The site on the glycerol-3-phosphate regulon repressor from Pseudomonadota poses a problem of mixed chemistry. Nonpolar side chains from a helix and several strands lie among charged and polar groups, so a binder has to cover greasy surface without stranding the polar atoms around it. The binding calls here, like the structures behind them, are computed rather than measured.

Target sequence: MKAGDAIVLDAGTTMIELARQITHLPLRVITSDLHIALFLSEFKQIEVTIIGGRIDDSSQSCIGDHGRRLLQTIWPDLAFVSCNGWDLEKGITAPTEEKAALKRDLMANARRRILLADSSKYGAWSLFNIAPLASLTDIVTDAHLPDKTREALETLSPQLIIAD

Starting binder: NKKAARKFVAAYLLRILAEEAADFLENAGKQNEEEVDEYMEILQDQLEHIKEIVEKIEGGEETKEMIEAIENFLKAYEEKKKKKQ

The two are predicted to dock like this:
């Protein structure tokens, strides 16, 4: 991540923490998360675009077709997404069609597509597919990932990054 | 769960910083001395920021080794620069 990068931030507590750690860089940030957008708007060197639409009460983030149309017209350098479950066979998944559709579009045109996912959510899935794991460029998870699972993931194209 | 989020962020930022440094090295012959100095200052500032995150969490051996590798690179550059003066 470097000065002038255009980045897309998904909603969630991990993405809020990422936002806190990049405030010193001149960036263009696109996000659906209301807390991230408000927080970053205070920093002069960060240009913030909020993905508008209907507010999802559970995440306090915007969902729906208006935000997806914006995402279809941009080419971000980096997209950071979270998920409700991730699995070798089922990919990354979400509990609602609207969340899955938005997260898919958050990544679709990005040069790097980074999943930040807790190992405890591996092998879990929700009803709606976001993307296959192989469509990602990077997967960041923790050191509690079982060795067998780590070995299987290391055969895929994405870089596996273990947060230790 | 703030500690776990910080670990994920630190691991990613550190990996990307190392990749950017390696890419810069491959292209260093195309840069003037002022551009190299500006990049090295940015790299140093970003590394110090990541170290502050890691200091507040129990970082693992791989994280500490990668930080040390980048620090050694920065130190070698500063020593080279002083010899030219």
């Amino acid at each position: 991540m470097k000065a002038g990068d255009a980045i897309v931030l998904d909603a969630g507590t991990t993405m809020i923490e990422l936002a806190r750690q990049i405030t010193h860089l001149p960036l263009r940030v696109i996000t659906s998360d209301l807390h991230i957008a408000l927080f970053l708007s205070e920093f002069k060197q960060i240009e913030v675009t909020i993905i508008g639409g209907r507010i999802d009460d559970s995440s306090q983030s915007c969902i729906g077709d208006h935000g997806r149309r914006l995402l279809q017209t941009i080419w971000p350098d980096l997209a950071f997404v979270s998920c409700n479950g991730w699995d070798l066979e089922k990919g990354i998944t979400a509990p609602t069609e609207e969340k899955a559709a938005l997260k898919r579009d958050l990544m679709a045109n990005a040069r790097r597509r980074i999943l930040l996912a807790d190992s405890s959510k591996y092998g879990a899935w929700s009803l709606f597919n976001i993307a296959p794991l192989a469509s990602l460029t990077d997967i960041v998870t923790d050191a509690h990932l079982p060795d067998k699972t780590r070995e299987a993931l290391e055969t895929l194209s994405p870089q596996l990054i273990i947060a230790d | 769960n703030k500690k776990a989020a910080r670990k994920f962020v630190a691991a990613y930022l550190l990996r990307i910083l190392a990749e950017e440094a390696a890419d810069f090295l491959e292209n260093a012959g195309k840069q003037n001395e002022e551009e190299v100095d500006e990049y090295m200052e940015i790299l140093q500032d970003q590394l110090e920021h990541i170290k502050e995150i890691v200091e507040k969490i129990e970082g693992g051996e791989e994280t500490k080794e990668m930080i040390e590798a980048i620090e050694n690179f920065l130190k070698a550059y500063e020593e080279k620069k002083k010899k030219k003066q």

The binder has 85 residues. Its first helix lies across the site, its second meets target Q21 and H24, and the turn into its third meets target D164. Each variant is compared with the template, the best design so far.

## Variant 1: V9Q

Scoring V9Q suggests far poorer binding to the target. Binder V9, in the first helix, rests against target E17, L18 and Q21; with glutamine, no reliable complex emerges. A longer, polar side chain probably suits this spot beside a leucine poorly. V9 stays.

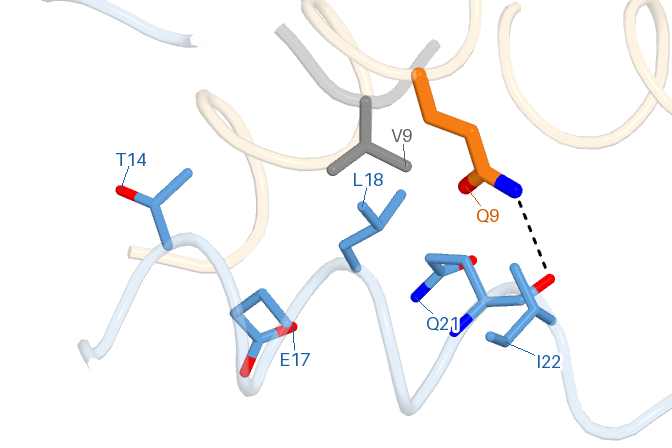
V9Q near target E17, L18 and Q21, with the old side chain gray, the new one orange and target residues blue. Only one of the repeated predictions is pictured each time, with dashes for its possible hydrogen bonds; only those that persist from model to model count as bonds in the text.

## Variant 2: Y12M

Bottom line on Y12M: improved predicted binding. In the first helix, tyrosine touches target F80, I114 and V140. Methionine keeps all three and adds L18 and L116, plausibly because a flexible, nonpolar chain fits this hydrophobic patch more closely. Binder E62 also gains a salt bridge to target R150. This becomes the template.

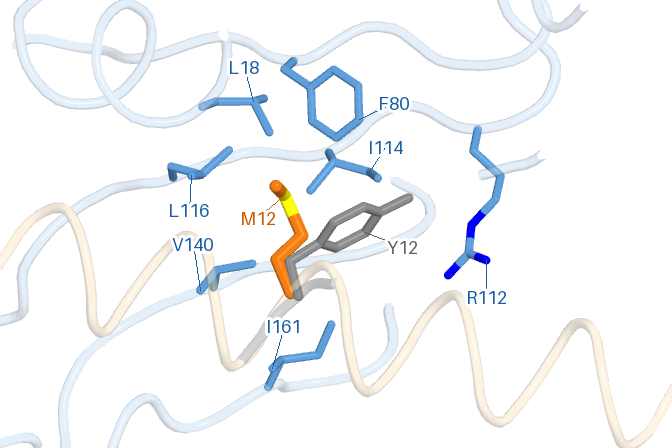
Y12M among target L18, F80, I114, L116 and V140.

## Variant 3: K7R

K7R, in the first helix, has a neutral influence on predicted binding. Lysine and arginine carry the same charge, and both only graze target A163 and D164. The template keeps K7.

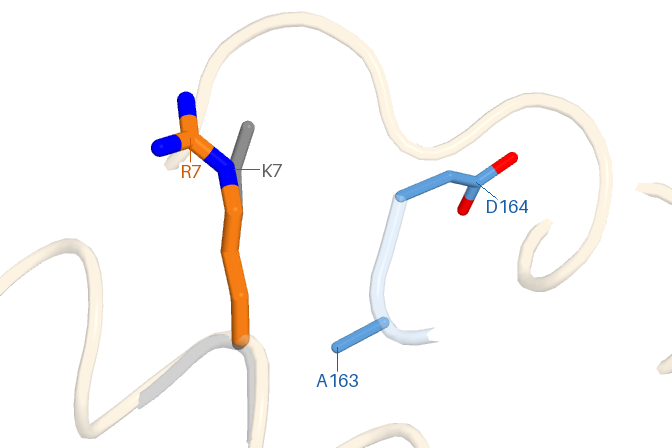
K7R beside target A163 and D164.

## Variant 4: G60H

Scoring G60H suggests poorer binding. Binder G60, in the loop before the third helix, hydrogen-bonds to target D164 through its backbone. Histidine touches D164 and bonds to its backbone, but binder E61 and E62 lose their own backbone bonds to it, and the bridge to target R150 goes. The turn may need glycine's conformational freedom, and G60 stays.

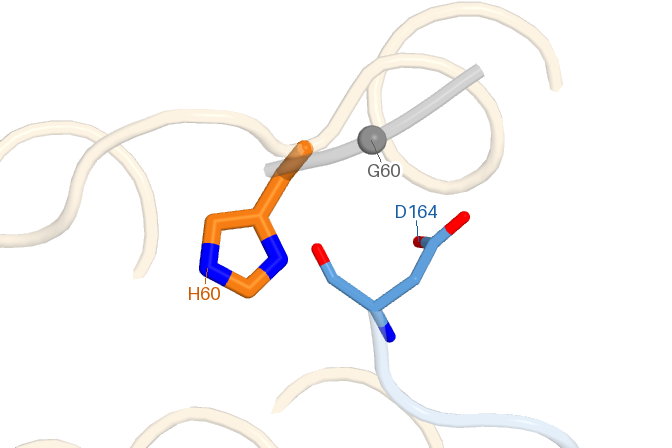
G60H next to target D164.

## Variant 5: A11N

Bottom line on A11N: poorer predicted binding. Asparagine keeps this first-helix position's contact with target A163 and adds a hydrogen bond to the backbone of D164. However, binder A5 loses touch with target T14 and E17, so the helix may be shifting at a cost. The change is dropped.

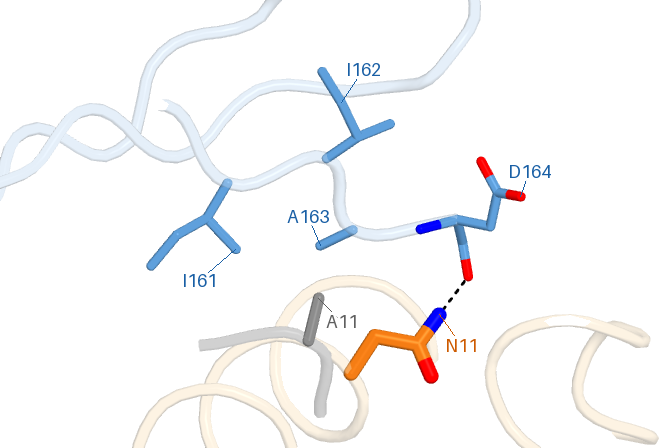
A11N alongside target I161 through D164.

## Variant 6: G60Y

G60Y, in the binder's loop, disfavors binding in the model. Tyrosine lies against target D164, but the backbone hydrogen bonds to it from binder positions 60, 61 and 62 disappear. As with histidine, side-chain contact seems a poor trade for the turn's geometry. G60 stays.

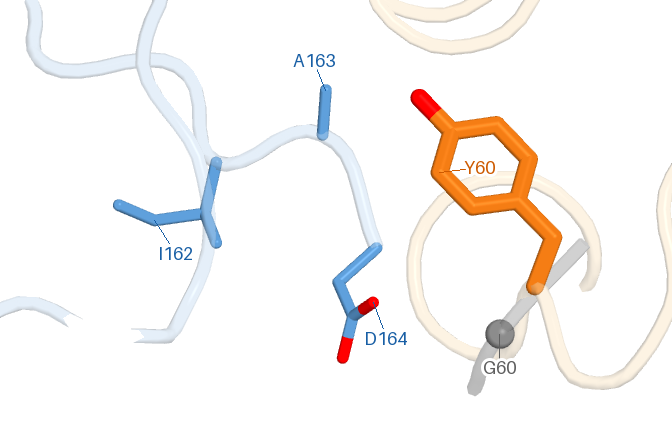
G60Y near target I162, A163 and D164.

## Variant 7: L13Y

Scoring L13Y suggests weaker binding. Binder L13, in the first helix, sits against target L18. Tyrosine meets target M1 instead, and binder M12 loses target L116. The larger ring probably disturbs the neighboring hydrophobic fit, and leucine is retained.

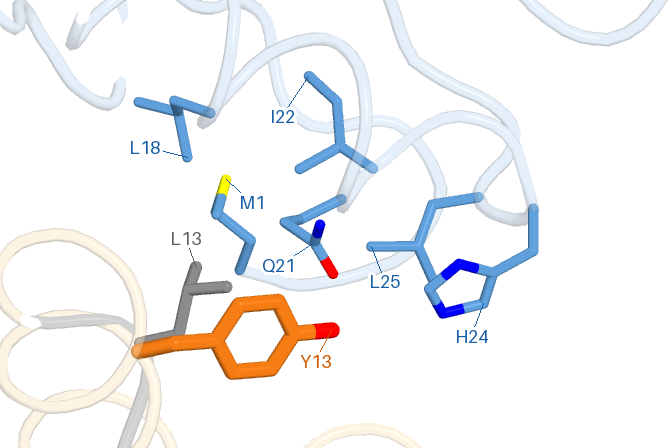
L13Y with target M1, L18, Q21 and I22.

## Variant 8: F8M

Bottom line on F8M: improved predicted binding. Methionine keeps the first helix against target A117, D118, V140 and T141, while giving up phenylalanine's contacts with L116, D142 and A163. Binder Q46 gains target L25, and the E62 bridge to target R150 is lost. The contacts do not clearly explain the gain, though a flexible chain may settle more easily here. M8 joins the template.

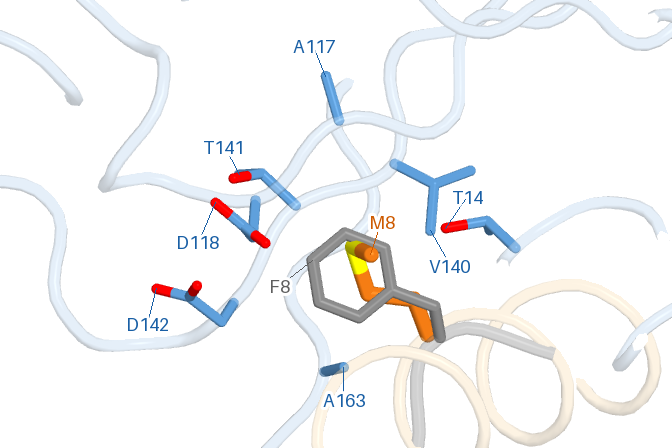
F8M against target A117, D118, V140 and T141.

## Variant 9: K2L

K2L, at the binder's N-terminal end, leaves predicted binding about the same. Both residues touch target E17. Leucine removes a positive charge near target R20, but that repulsion apparently matters little. K2 stays.

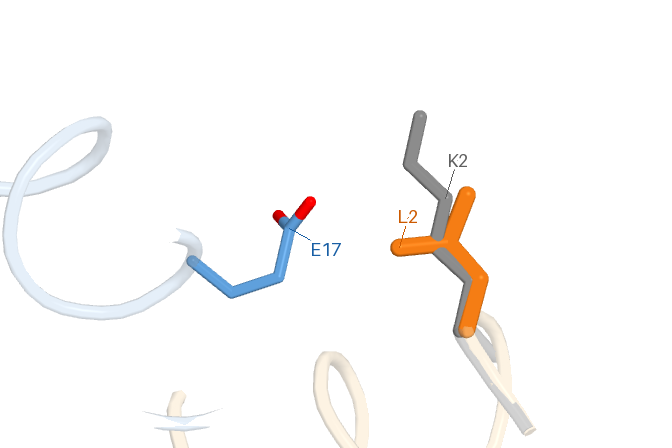
K2L beside target E17.

## Variant 10: A11K and I53V

Scoring A11K with I53V suggests better binding. Where alanine touches only target A163, lysine also lies along I161, hydrogen-bonds to the I162 backbone and forms a salt bridge with D164. Its hydrocarbon stem and charged tip suit this mixed surface. In the second helix, valine keeps isoleucine's contact with target Q21. Lysine is the likelier contributor, but neither change is tested alone. Both enter the template.

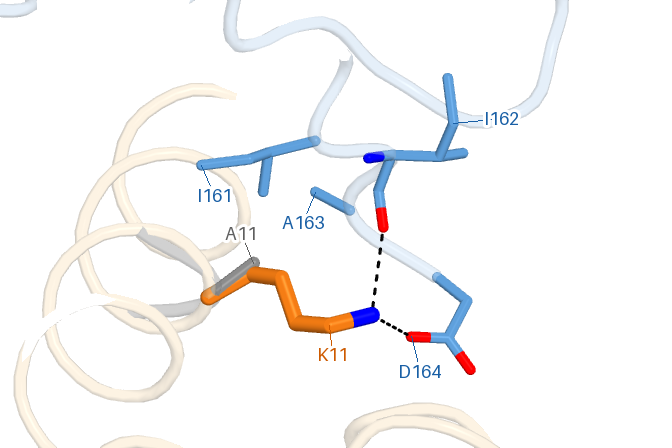
A11K alongside target I161, I162, A163 and D164.

## Variant 11: K7R and E61H

Bottom line on K7R with E61H: predicted binding essentially unaffected. Arginine now reaches the backbone of target D164 with a hydrogen bond, to no evident benefit. At the start of the third helix, histidine retains glutamate's bond to D164, which is made by the binder's backbone. Neither change is kept.

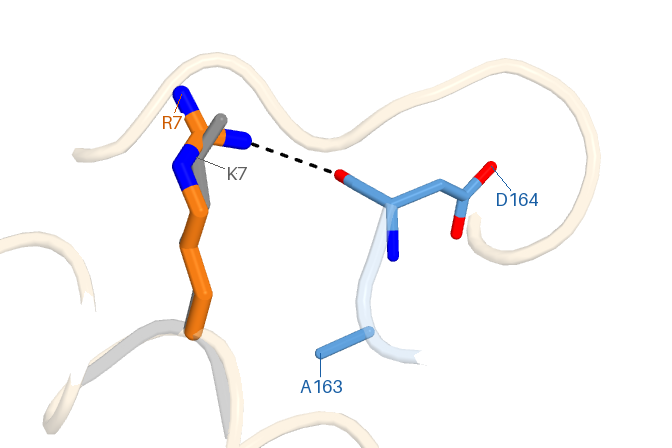
K7R near target A163 and D164.

## Variant 12: A10S

A10S, in the first helix, is expected to be neutral for binding. Both small residues merely brush target Q21. Binder R6 loses a backbone hydrogen bond to Q21 without apparent cost. The template keeps A10.

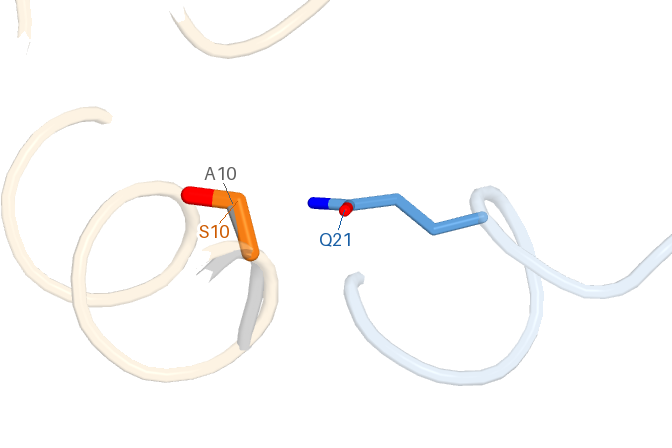
A10S next to target Q21.

## Variant 13: E61M

Scoring E61M suggests roughly unchanged binding. The backbone hydrogen bond from binder position 61 to target D164 survives, as it does with histidine, so the glutamate's charge appears dispensable. E61 stays.

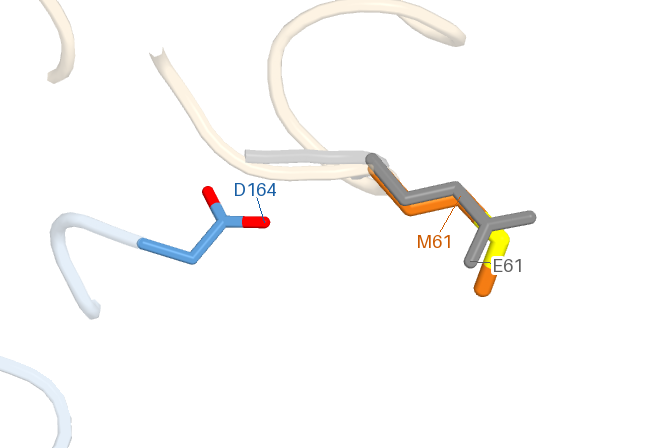
E61M next to target D164.

## Variant 14: E19M and E61A

Bottom line on E19M with E61A: much poorer predicted binding. Binder E19, in the first helix, forms a salt bridge with target R112 and a hydrogen bond with Q159. Methionine can make neither, though it removes a like charge near target D138. Alanine at 61 loses the backbone bond to target D164. Since position 61 tolerates other changes, E19M is the stronger suspect, but it is not isolated. Both are discarded.

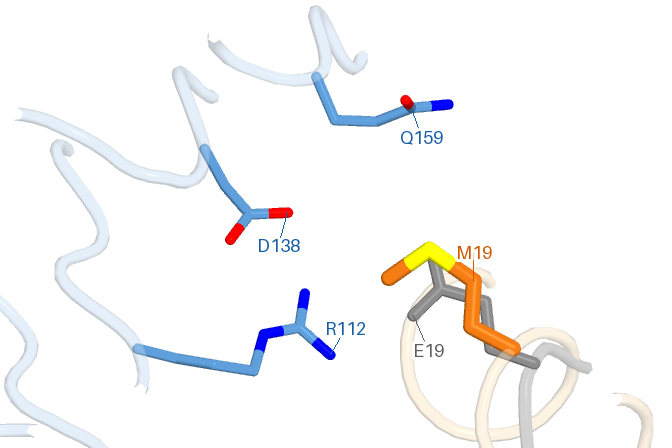
E19M near target R112, D138 and Q159.

## Variant 15: K11Y and G60Y

K11Y with G60Y strongly disfavors binding in the model. Tyrosine at 11 covers target I161 through A163 but forfeits lysine's hydrogen bond and salt bridge. Tyrosine at 60 loses the backbone bond to target D164. G60Y alone already hurts an earlier template, so the share owed to K11Y is uncertain. Neither is adopted.

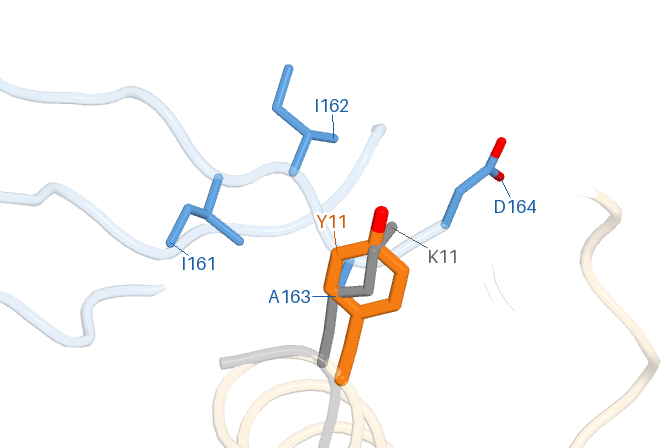
K11Y alongside target I161 through D164.

## Variant 16: R15H

Scoring R15H suggests little change in binding. Histidine keeps this first-helix position against target I161 but loses arginine's contact and hydrogen bond with Q159. That bond therefore seems expendable, at least while binder E19 is present. R15 stays.

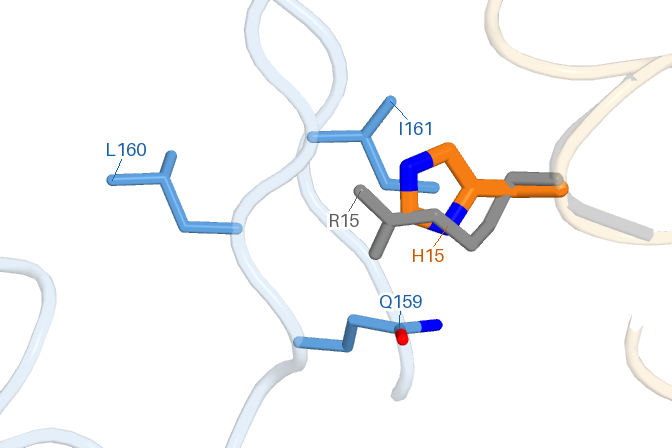
R15H beside target Q159, L160 and I161.

## Variant 17: M8Y and G60N

Bottom line on M8Y with G60N: far poorer predicted binding. No dependable complex is modelled, so there are no new contacts to read. Tyrosine could crowd the space methionine fills by target A117 and V140, and asparagine could upset the turn at D164; the effects cannot be separated. The template stands.

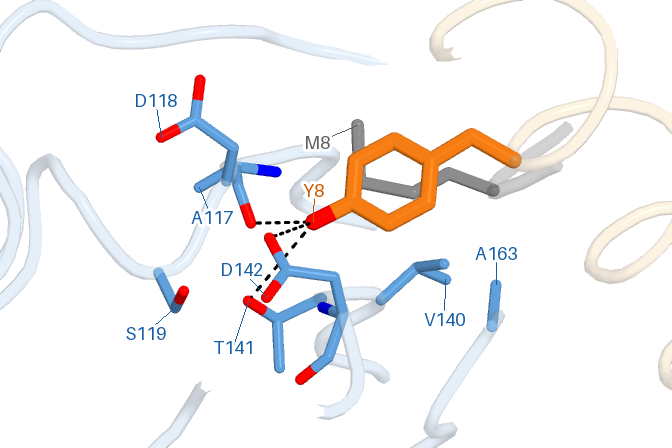
M8Y near target A117, D118, V140 and T141.

## Variant 18: V9I and G60K

V9I with G60K is predicted to disfavor binding heavily. Isoleucine touches target E17, L18 and Q21 just as valine does, but binder A5 loses target T14 and E17. Lysine touches target D164 without a salt bridge, and glycine's backbone bond is gone. Either extra bulk at 9 or an altered turn could be responsible. Both changes are dropped.

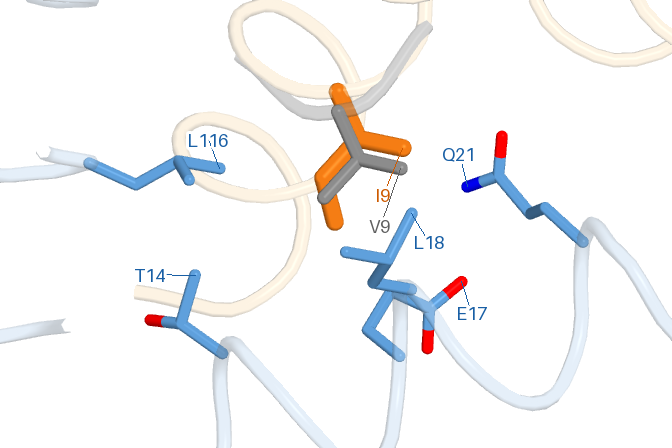
V9I near target T14, E17, L18 and Q21.

## What this target wants

The best design is variant 10, carrying F8M, A11K, Y12M and I53V. Its modelled interface is confident, and its predicted binding is far better than the starting binder's.

Final binder: NKKAARKMVAKMLLRILAEEAADFLENAGKQNEEEVDEYMEILQDQLEHIKEVVEKIEGGEETKEMIEAIENFLKAYEEKKKKKQ

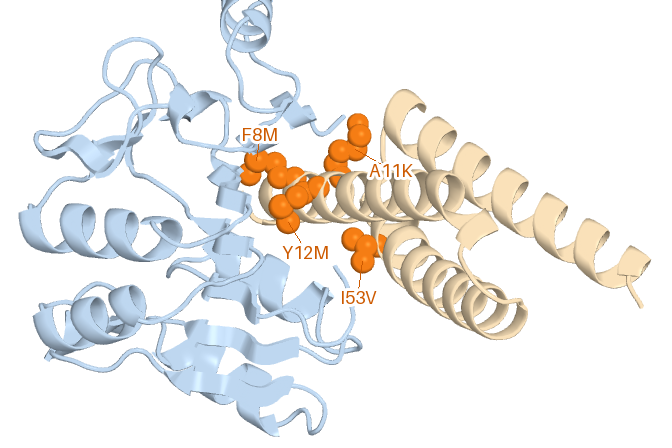
The final complex, with the target pale blue, the binder pale orange and side chains that differ from the start as orange spheres.

The predictions favor a first helix with a flexible, nonpolar center: methionine at binder position 12 for target L18, F80, I114, L116 and V140, and methionine at 8 beside target A117 and V140. Valine at 9 and leucine at 13 complete that face against target L18.

Around it, they favor complementary charges, with lysine at 11 reaching target D164 and glutamate at 19 meeting R112, although both rest on paired changes. They also favor glycine at 60, in a turn whose backbone holds target D164; every variant replacing it fares worse.

Binder positions 2, 7, 10, 15 and 61 accept at least some changes without predicted gain or loss. The models argue against aromatic rings at 8, 12 and 13, glutamine at 9 and asparagine at 11, and against adding a contact at the expense of the helix's seating or the turn's hydrogen bonds.